Substitutions in a nanobody against a DUF3601 protein

The target is the DUF3601 domain-containing protein from a Chitinophagaceae bacterium: MTLQEFSLLPESDKATFVWSGKFQTYRNEEGFTIMLYKVEDFYVEVYYETNTNKRIAFIPIDKARRAELYFEFILN

The starting nanobody, numbered sequentially along its chain: QVQLVESGGGLVQPGGSLRLSCVDSRSILSKYHSNWYRQAPGKERELVAALLTNGMTFYADSVKGRFTISRDNAKNTVYLQMRDLKPEDTAVYYCNLMSIRPGGKNPWGQGTQVTVSS

The predicted pose of the binder on its target:
């Protein structure tokens, strides 16, 4: 499955696919706790609202974007 | 500047146990998520364990059931209790605090070596 094909999945199918992947690390933004999963040849960020822990989005990212966002933690 | 000092690493036989400690000189652990990362030669640094400010914990699959992260706010110390150590656990282990505030700093320790070898 490609990143583009993932983006078109219903949310329940996105969840099933991501939970079969490998949790790697996490990061924060204002109001969000973001969990990073490796799935096949790309990655998915799972956004949770920090105060409620409500899952709000599955955002697919490629290897280059992962490097940009997580450089300090995994590539430094 | 926040400084983190790791200790408790060393050489241990397979099946052995170690407890890593990380002391935060500013005494503000409750404002940070606490993390242990590790890095073996030639590999990316990987998250081993996290303890979030809300009490949630996360572990790498390779260490679940064997490692436990905890903290003692009165001692400003984060711990990683490692049991049933395996050769693949050999790495430099780093303590890291992740700020819960936008734009906050995420201090790192200098690392402590853990070597699991017969």
């Amino acid at each position: 499955m490609t990143l583009q094909e993932f983006s078109l999945l219903p949310e329940s199918d996105k969840a099933t696919f991501v939970w079969s992947g490998k949790f790697q690390t996490y990061r924060n933004e204002e109001g969000f706790t973001i969990m990073l999963y490796k799935v096949e040849d790309f990655y998915v960020e799972v956004y949770y609202e920090t105060n409620t822990n409500k899952r709000i989005a599955f955002i697919p990212i490629d290897k280059a974007r992962r490097a940009e966002l997580y450089f300090e933690f995994i590539l430094n | 500047q926040v400084q983190l000092v790791e200790s408790g690493g060393g050489l241990v036989q397979p099946g052995g146990s170690l407890r890593l400690s990380c002391v935060d000189s500013r005494s503000i652990l409750s404002k940070y998520h606490s993390n242990w990362y590790r890095q073996a030669p030639g590999k990316e640094r990987e998250l081993v364990a996290a303890l979030l400010t809300n009490g949630m914990t996360f572990y790498a699959d390779s260490v679940k059931g064997r490692f436990t992260i905890s903290r003692d706010n009165a001692k400003n110390t984060v711990y990683l209790q490692m049991r049933d150590l395996k050769p693949e656990d050999t790495a430099v282990y780093y303590c890291n605090l992740m700020s819960i505030r936008p734009g906050g700093k995420n201090p790192w320790g200098q690392g402590t070596q853990v070597t699991v070898s017969s």

All structures and changes in binding described here are predictions, and none is a measurement.

What does M98N, in CDR3, do to the starting nanobody? Prediction: the modelled interaction gets much weaker. The methionine lies against target Y26 and F73, whereas the asparagine candidate has no reliable placement. A shorter, polar side chain may serve that aromatic pair poorly. The starting design remains the incumbent.

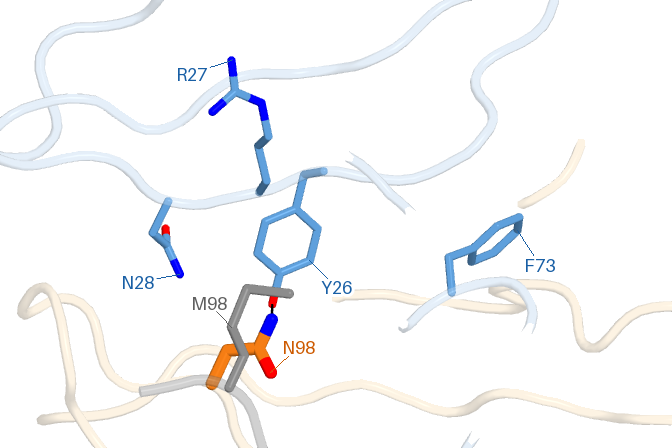
M98N beside target Y26, N28 and F73, with the old side chain gray, the new one orange and target residues blue. Dashes in these pictures mark polar contacts in a single prediction; the text counts only contacts that most of the models share.

How does N96Y/P102V, both in CDR3, fare? Prediction: it greatly diminishes binding and is dropped. Binder N96 only grazes target F73, and binder P102 rests against target E30. The candidate cannot be positioned with confidence, and either the added bulk or the loss of proline's rigidity could be responsible.

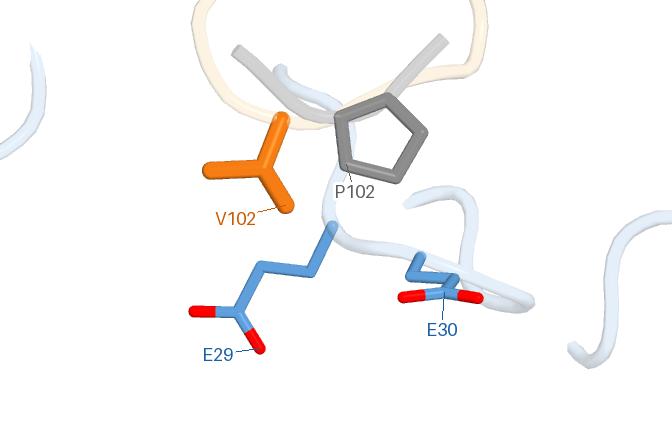
P102V near target E29 and E30.

What about N54A, in CDR2? Prediction: it is computed to be unfavorable, and the incumbent stands. The asparagine merely brushes target N53, and the alanine candidate has no dependable pose. So faint a contact does not explain the loss.

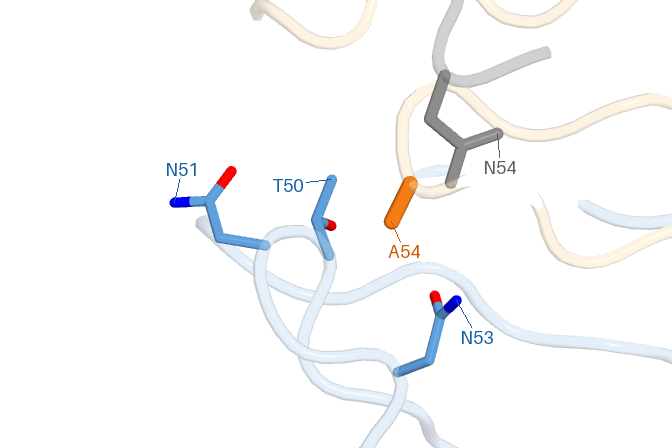
N54A near target T50, N51 and N53.

What happens with A50G/N96Y, spanning CDR2 and CDR3? Prediction: the pair is highly damaging and is discarded. Glycine removes the methyl group that meets target Y26, tyrosine enlarges a side chain at the edge of target F73, and no convincing complex emerges. N96Y is common to two poor candidates, but neither isolates it.

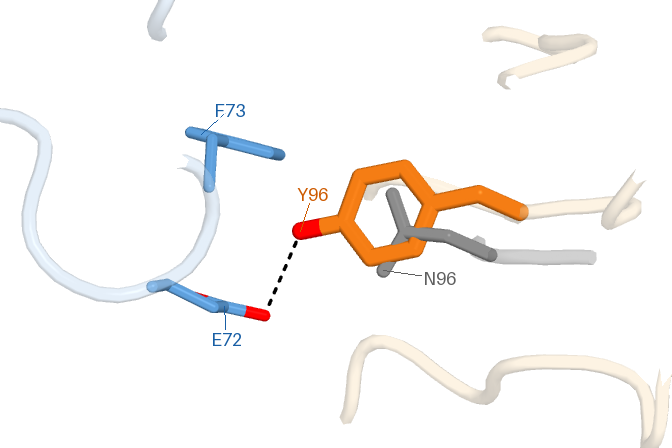
N96Y near target E72 and F73.

And T57A/M98Q, in the same two loops? Prediction: binding is expected to diminish sharply, so neither is kept. Binder T57 has no consistent contact, while binder M98 touches target Y26 and F73. The placement again becomes uncertain. As with M98N, an amide may be a poor replacement for methionine in this pose, though T57A could contribute.

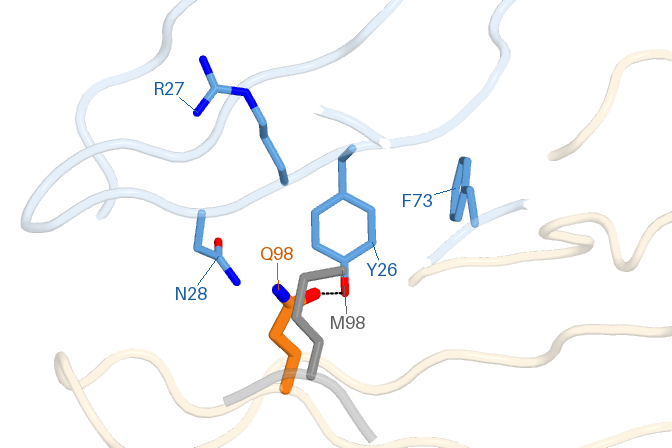
M98Q near target Y26, N28 and F73.

What follows from A50V/N54H, both in CDR2? Prediction: the modelled interaction gets stronger, and this candidate becomes the incumbent. Valine keeps alanine's contact with target Y26 and also reaches target F23, a nonpolar fit for these aromatic strand residues. Where asparagine only skimmed target N53, histidine lies against target N51 and N53 and hydrogen-bonds to the backbone of target T50 and N51.

The pose also shifts. Binder H33 and L52 now meet target T33, with H33 forming a hydrogen bond. In the framework, binder Y37 loses target T25 and F73, and binder E44 loses its salt bridge to target R66. Neither substitution can take sole credit.

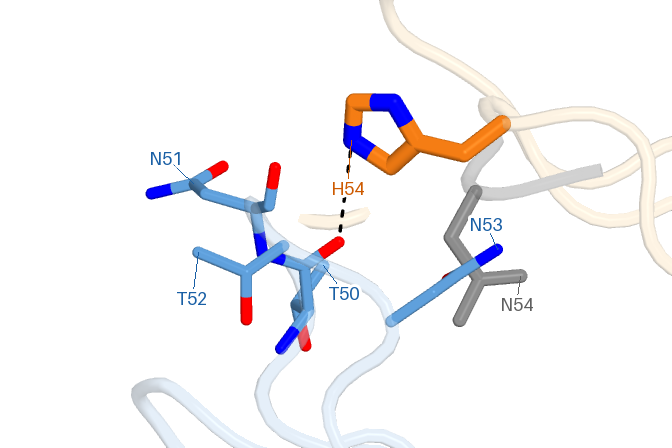
N54H beside target T50, N51, T52 and N53, with the old binder laid onto the new pose.

How does the new incumbent respond to H33V/F58V, in CDR1 and CDR2? Prediction: the pair is computed to be very unfavorable and is set aside. Binder H33 touches target Y26 and hydrogen-bonds to target N28 and T33, while binder F58 covers target F23 and M35. The candidate has no trustworthy pose, plausibly because valine supplies neither histidine's polar atoms nor phenylalanine's reach.

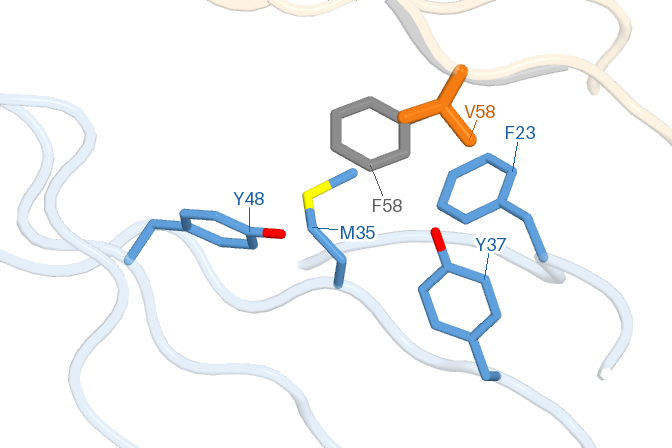
F58V near target F23, M35, Y37 and Y48, with the variant laid onto the earlier design's pose.

What is the effect of N35D/I100Y, in CDR1 and CDR3? Prediction: the modelled interaction weakens greatly, leaving the incumbent in place. Binder N35 hydrogen-bonds to target Y26 and sits against it, and binder I100 contacts target T50. With both replaced, the placement is unreliable. Burying a charge beside the tyrosine could be costly, as could crowding the threonine.

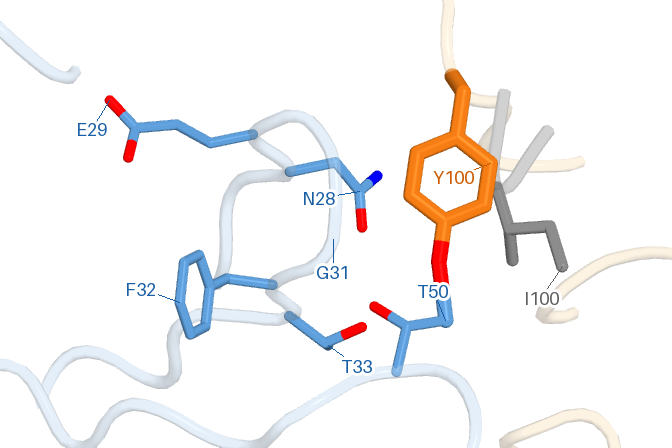
I100Y near target N28, E29, T33 and T50.

What does F58Y, which adds a hydroxyl in CDR2, do? Prediction: it diminishes binding, so phenylalanine stays. Either ring contacts target F23 and M35, but the neighbors change. Binder H54 trades its hydrogen bonds with the target backbone for bonding to target N53, and binder L52 loses target M35, although binder M98 gains target N28. The hydroxyl may nudge CDR2 out of its preferred position.

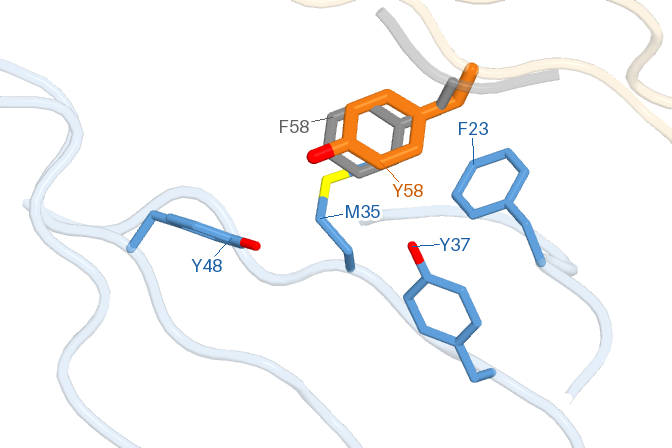
F58Y near target F23, M35, Y37 and Y48.

What does M98N do on the present incumbent? Prediction: it is advantageous and is carried forward. In the shifted pose, methionine touches target Y26 but no longer F73. Asparagine keeps Y26 and adds a hydrogen bond to target N28, while binder P102 gains target E29. The contrast with the first candidate suggests that a side chain's value depends on the pose: with F73 out of contact, an amide partner for N28 seems more useful than a hydrophobic chain.

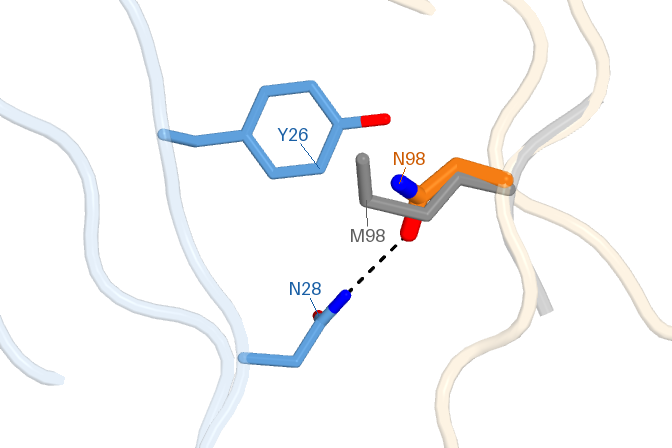
M98N beside target Y26 and N28.

Where does H54A, in CDR2, lead? Prediction: it boosts binding, giving a new incumbent. The histidine's contacts along the target's T50 to N53 loop give way to a hydrogen bond from the alanine's backbone to target N53. A small residue may let the two loops meet more comfortably, so richer contacts need not mean a better fit. Alanine here was unfavorable in the starting design, which again points to context.

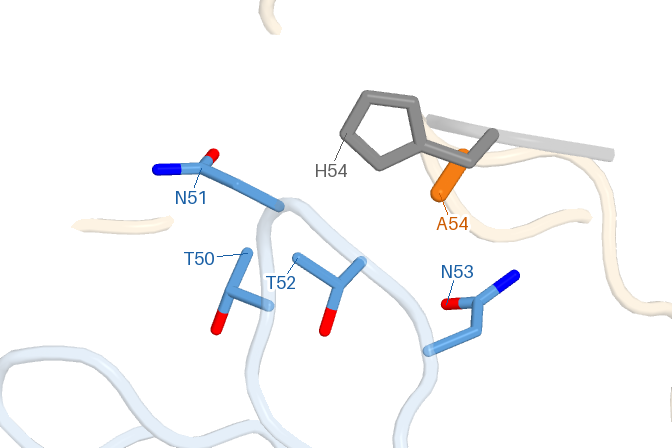
H54A beside target T50, N51, T52 and N53.

What of V50A/A54G, which shortens two CDR2 residues? Prediction: the modelled interaction gets weaker, and the incumbent is retained. Binder position 50 keeps target Y26 but loses F23, while glycine preserves the backbone hydrogen bond to target N53. The lost aromatic contact is a likely cause, though glycine's flexibility may also matter.

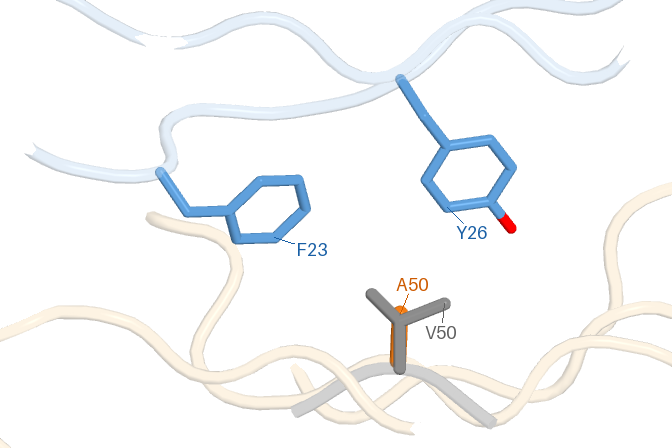
V50A near target F23 and Y26.

How does F58L, in CDR2, compare? Prediction: it is severely damaging and is not kept. Phenylalanine now spans target F23, M35 and Y48, whereas leucine reaches only F23 and M35. Hydrophobicity alone seems insufficient, and the patch appears to need the breadth of a flat ring.

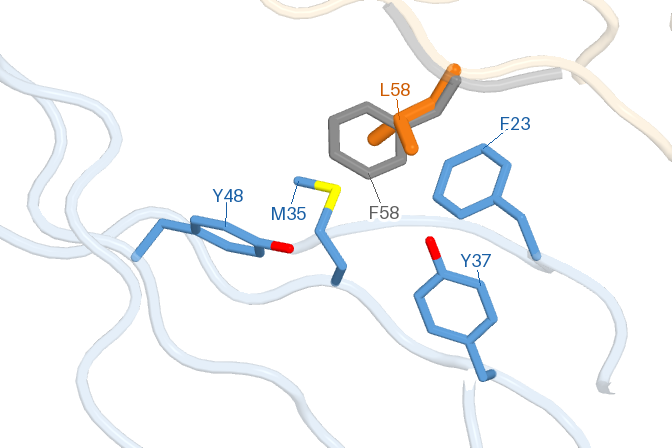
F58L near target F23, M35, Y37 and Y48.

What comes of N35Y, in CDR1? Prediction: binding is computed to fall steeply, so asparagine remains. That residue nestles against target Y26 and hydrogen-bonds to it, while the tyrosine candidate finds no credible pose. There is probably too little room for another ring.

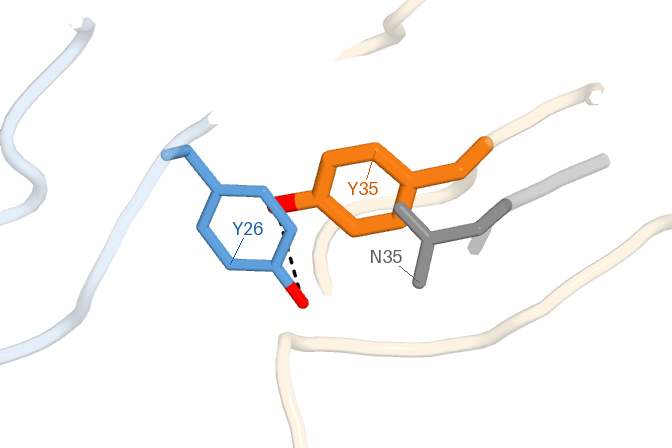
N35Y beside target Y26.

And A54N, which restores the starting residue in CDR2? Prediction: it is unfavorable, and alanine stays. In place of alanine's backbone bond to target N53, asparagine touches target T52 and hydrogen-bonds to its backbone and to target N53. The contacts alone do not explain the decline, but in this pose both larger polar residues trail alanine, perhaps because their bonds do not repay the cost of shedding water.

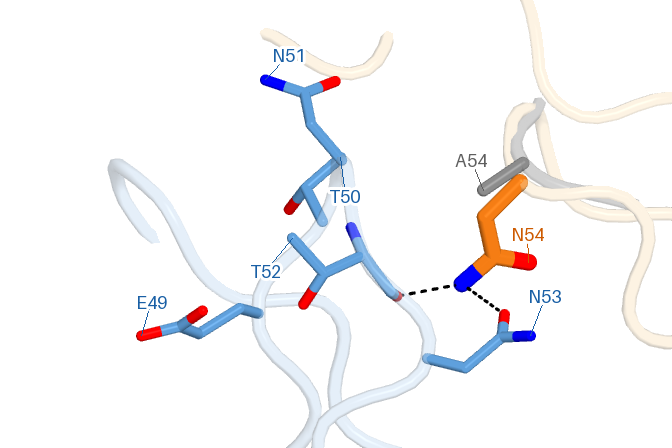
A54N near target T50, N51, T52 and N53.

What does M56L, also in CDR2, change? Prediction: it is tolerated, with binding about the same, and the incumbent keeps methionine. Both side chains lie against target Y48 and N53. The leucine's backbone adds a hydrogen bond to target N53, and neighboring binder residues gain contacts with that loop, to no evident benefit. Either nonpolar shape seems adequate.

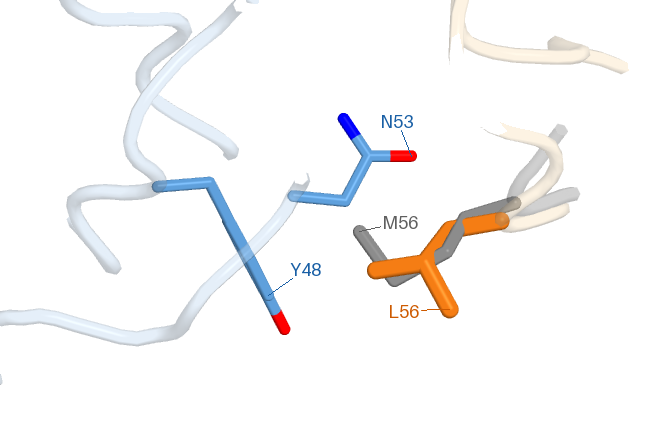
M56L beside target Y48 and N53.

How does T53V/S99N, in CDR2 and CDR3, turn out? Prediction: the pair is computed to be favorable and becomes the incumbent. Threonine scarcely reaches target T50, whereas valine, with a methyl replacing the hydroxyl, settles against it. Binder position 99 hydrogen-bonds to target N28 through its backbone with either side chain. Binder A54 also gains target N51, and binder F58 gains target Y37. Closer nonpolar packing may explain the gain, but the two substitutions are not separated.

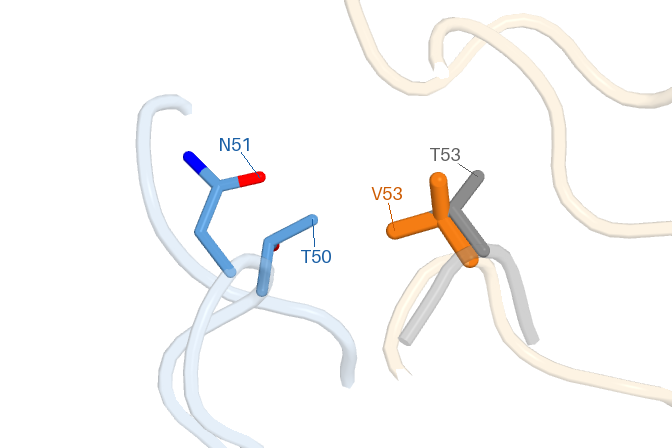
T53V beside target T50 and N51.

What happens when V53T/N98M restores starting residues in those loops? Prediction: the modelled interaction gets weaker, so both are declined. Threonine falls back to a marginal contact with target T50, and binder A54 loses target N51. Methionine keeps target Y26 but gives up the hydrogen bond to target N28. This agrees with the earlier gains without showing how the loss is divided.

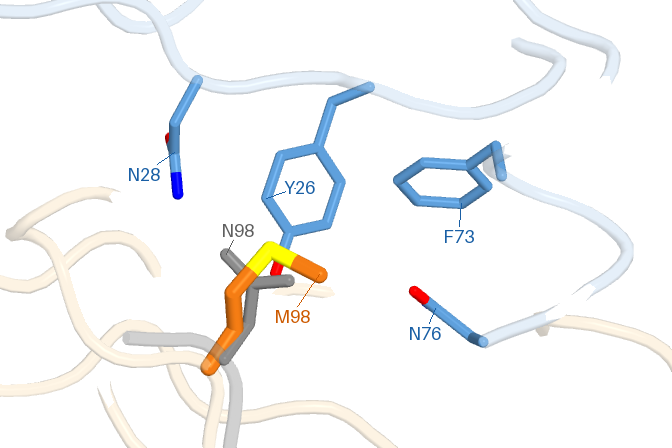
N98M near target Y26, N28, F73 and N76.

What about F58M/Y59W, side by side in CDR2? Prediction: the pair diminishes binding, and the incumbent holds. Methionine retains target F23, M35 and Y37 but, like leucine, misses Y48. Binder position 59 only brushes target F23 with either ring. A new salt bridge from binder R101 to target E30 evidently does not compensate, though the share of each substitution is unknown.

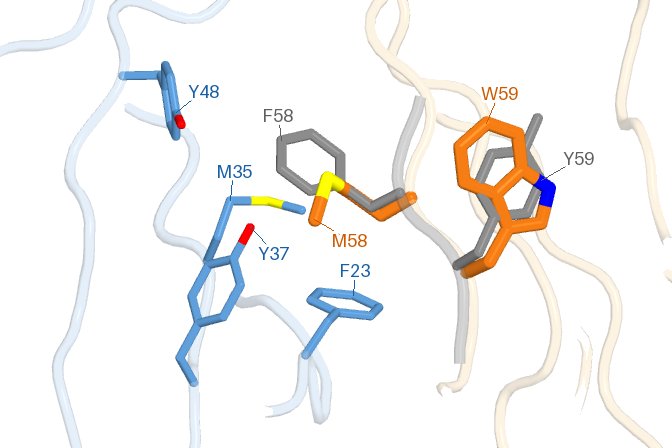
F58M/Y59W near target F23, M35, Y37 and Y48.

The best design overall carries A50V/T53V/N54A/M98N/S99N. It has a confidently modelled interface and is predicted to bind much more strongly than the starting nanobody.

Its sequence is: QVQLVESGGGLVQPGGSLRLSCVDSRSILSKYHSNWYRQAPGKERELVAVLLVAGMTFYADSVKGRFTISRDNAKNTVYLQMRDLKPEDTAVYYCNLNNIRPGGKNPWGQGTQVTVSS

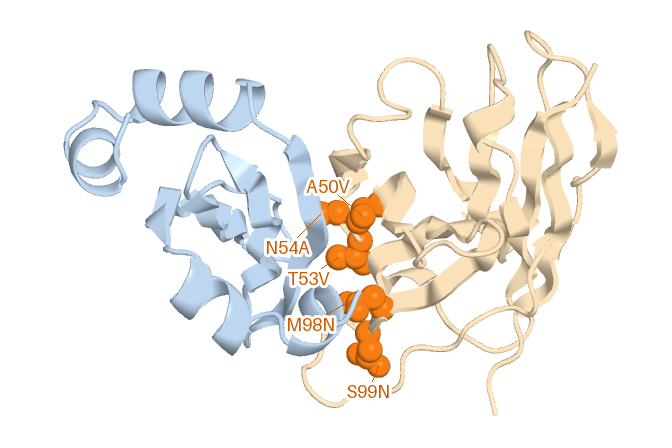
The whole final complex, with the target pale blue, the binder pale orange and side chains that differ from the start as orange spheres.

What, then, does this target want from a binder? The predictions favor close coverage of its strand residues, with target Y26 surrounded by binder H33, N35, L47, V50 and N98. They favor valine at binder position 50 to reach target F23, and phenylalanine at 58 to span target F23, M35, Y37 and Y48. Polar side chains suit positions with hydrogen-bond partners: a small amide at 35 for target Y26, histidine at 33 for target N28 and T33, and, in the shifted pose, asparagine at 98 for target N28.

Against the target's T50 to N53 loop and nearby Y48, the predictions favor nonpolar residues: valine at 53 (gained together with asparagine at 99), alanine at 54, and methionine or leucine at 56. They argue against a bulky ring at 35, a hydroxyl or a non-aromatic side chain at 58, and larger polar residues at 54 in this pose. The preferences at 54 and 98 reverse between the starting and later designs, so each is best judged in the pose where it will be used.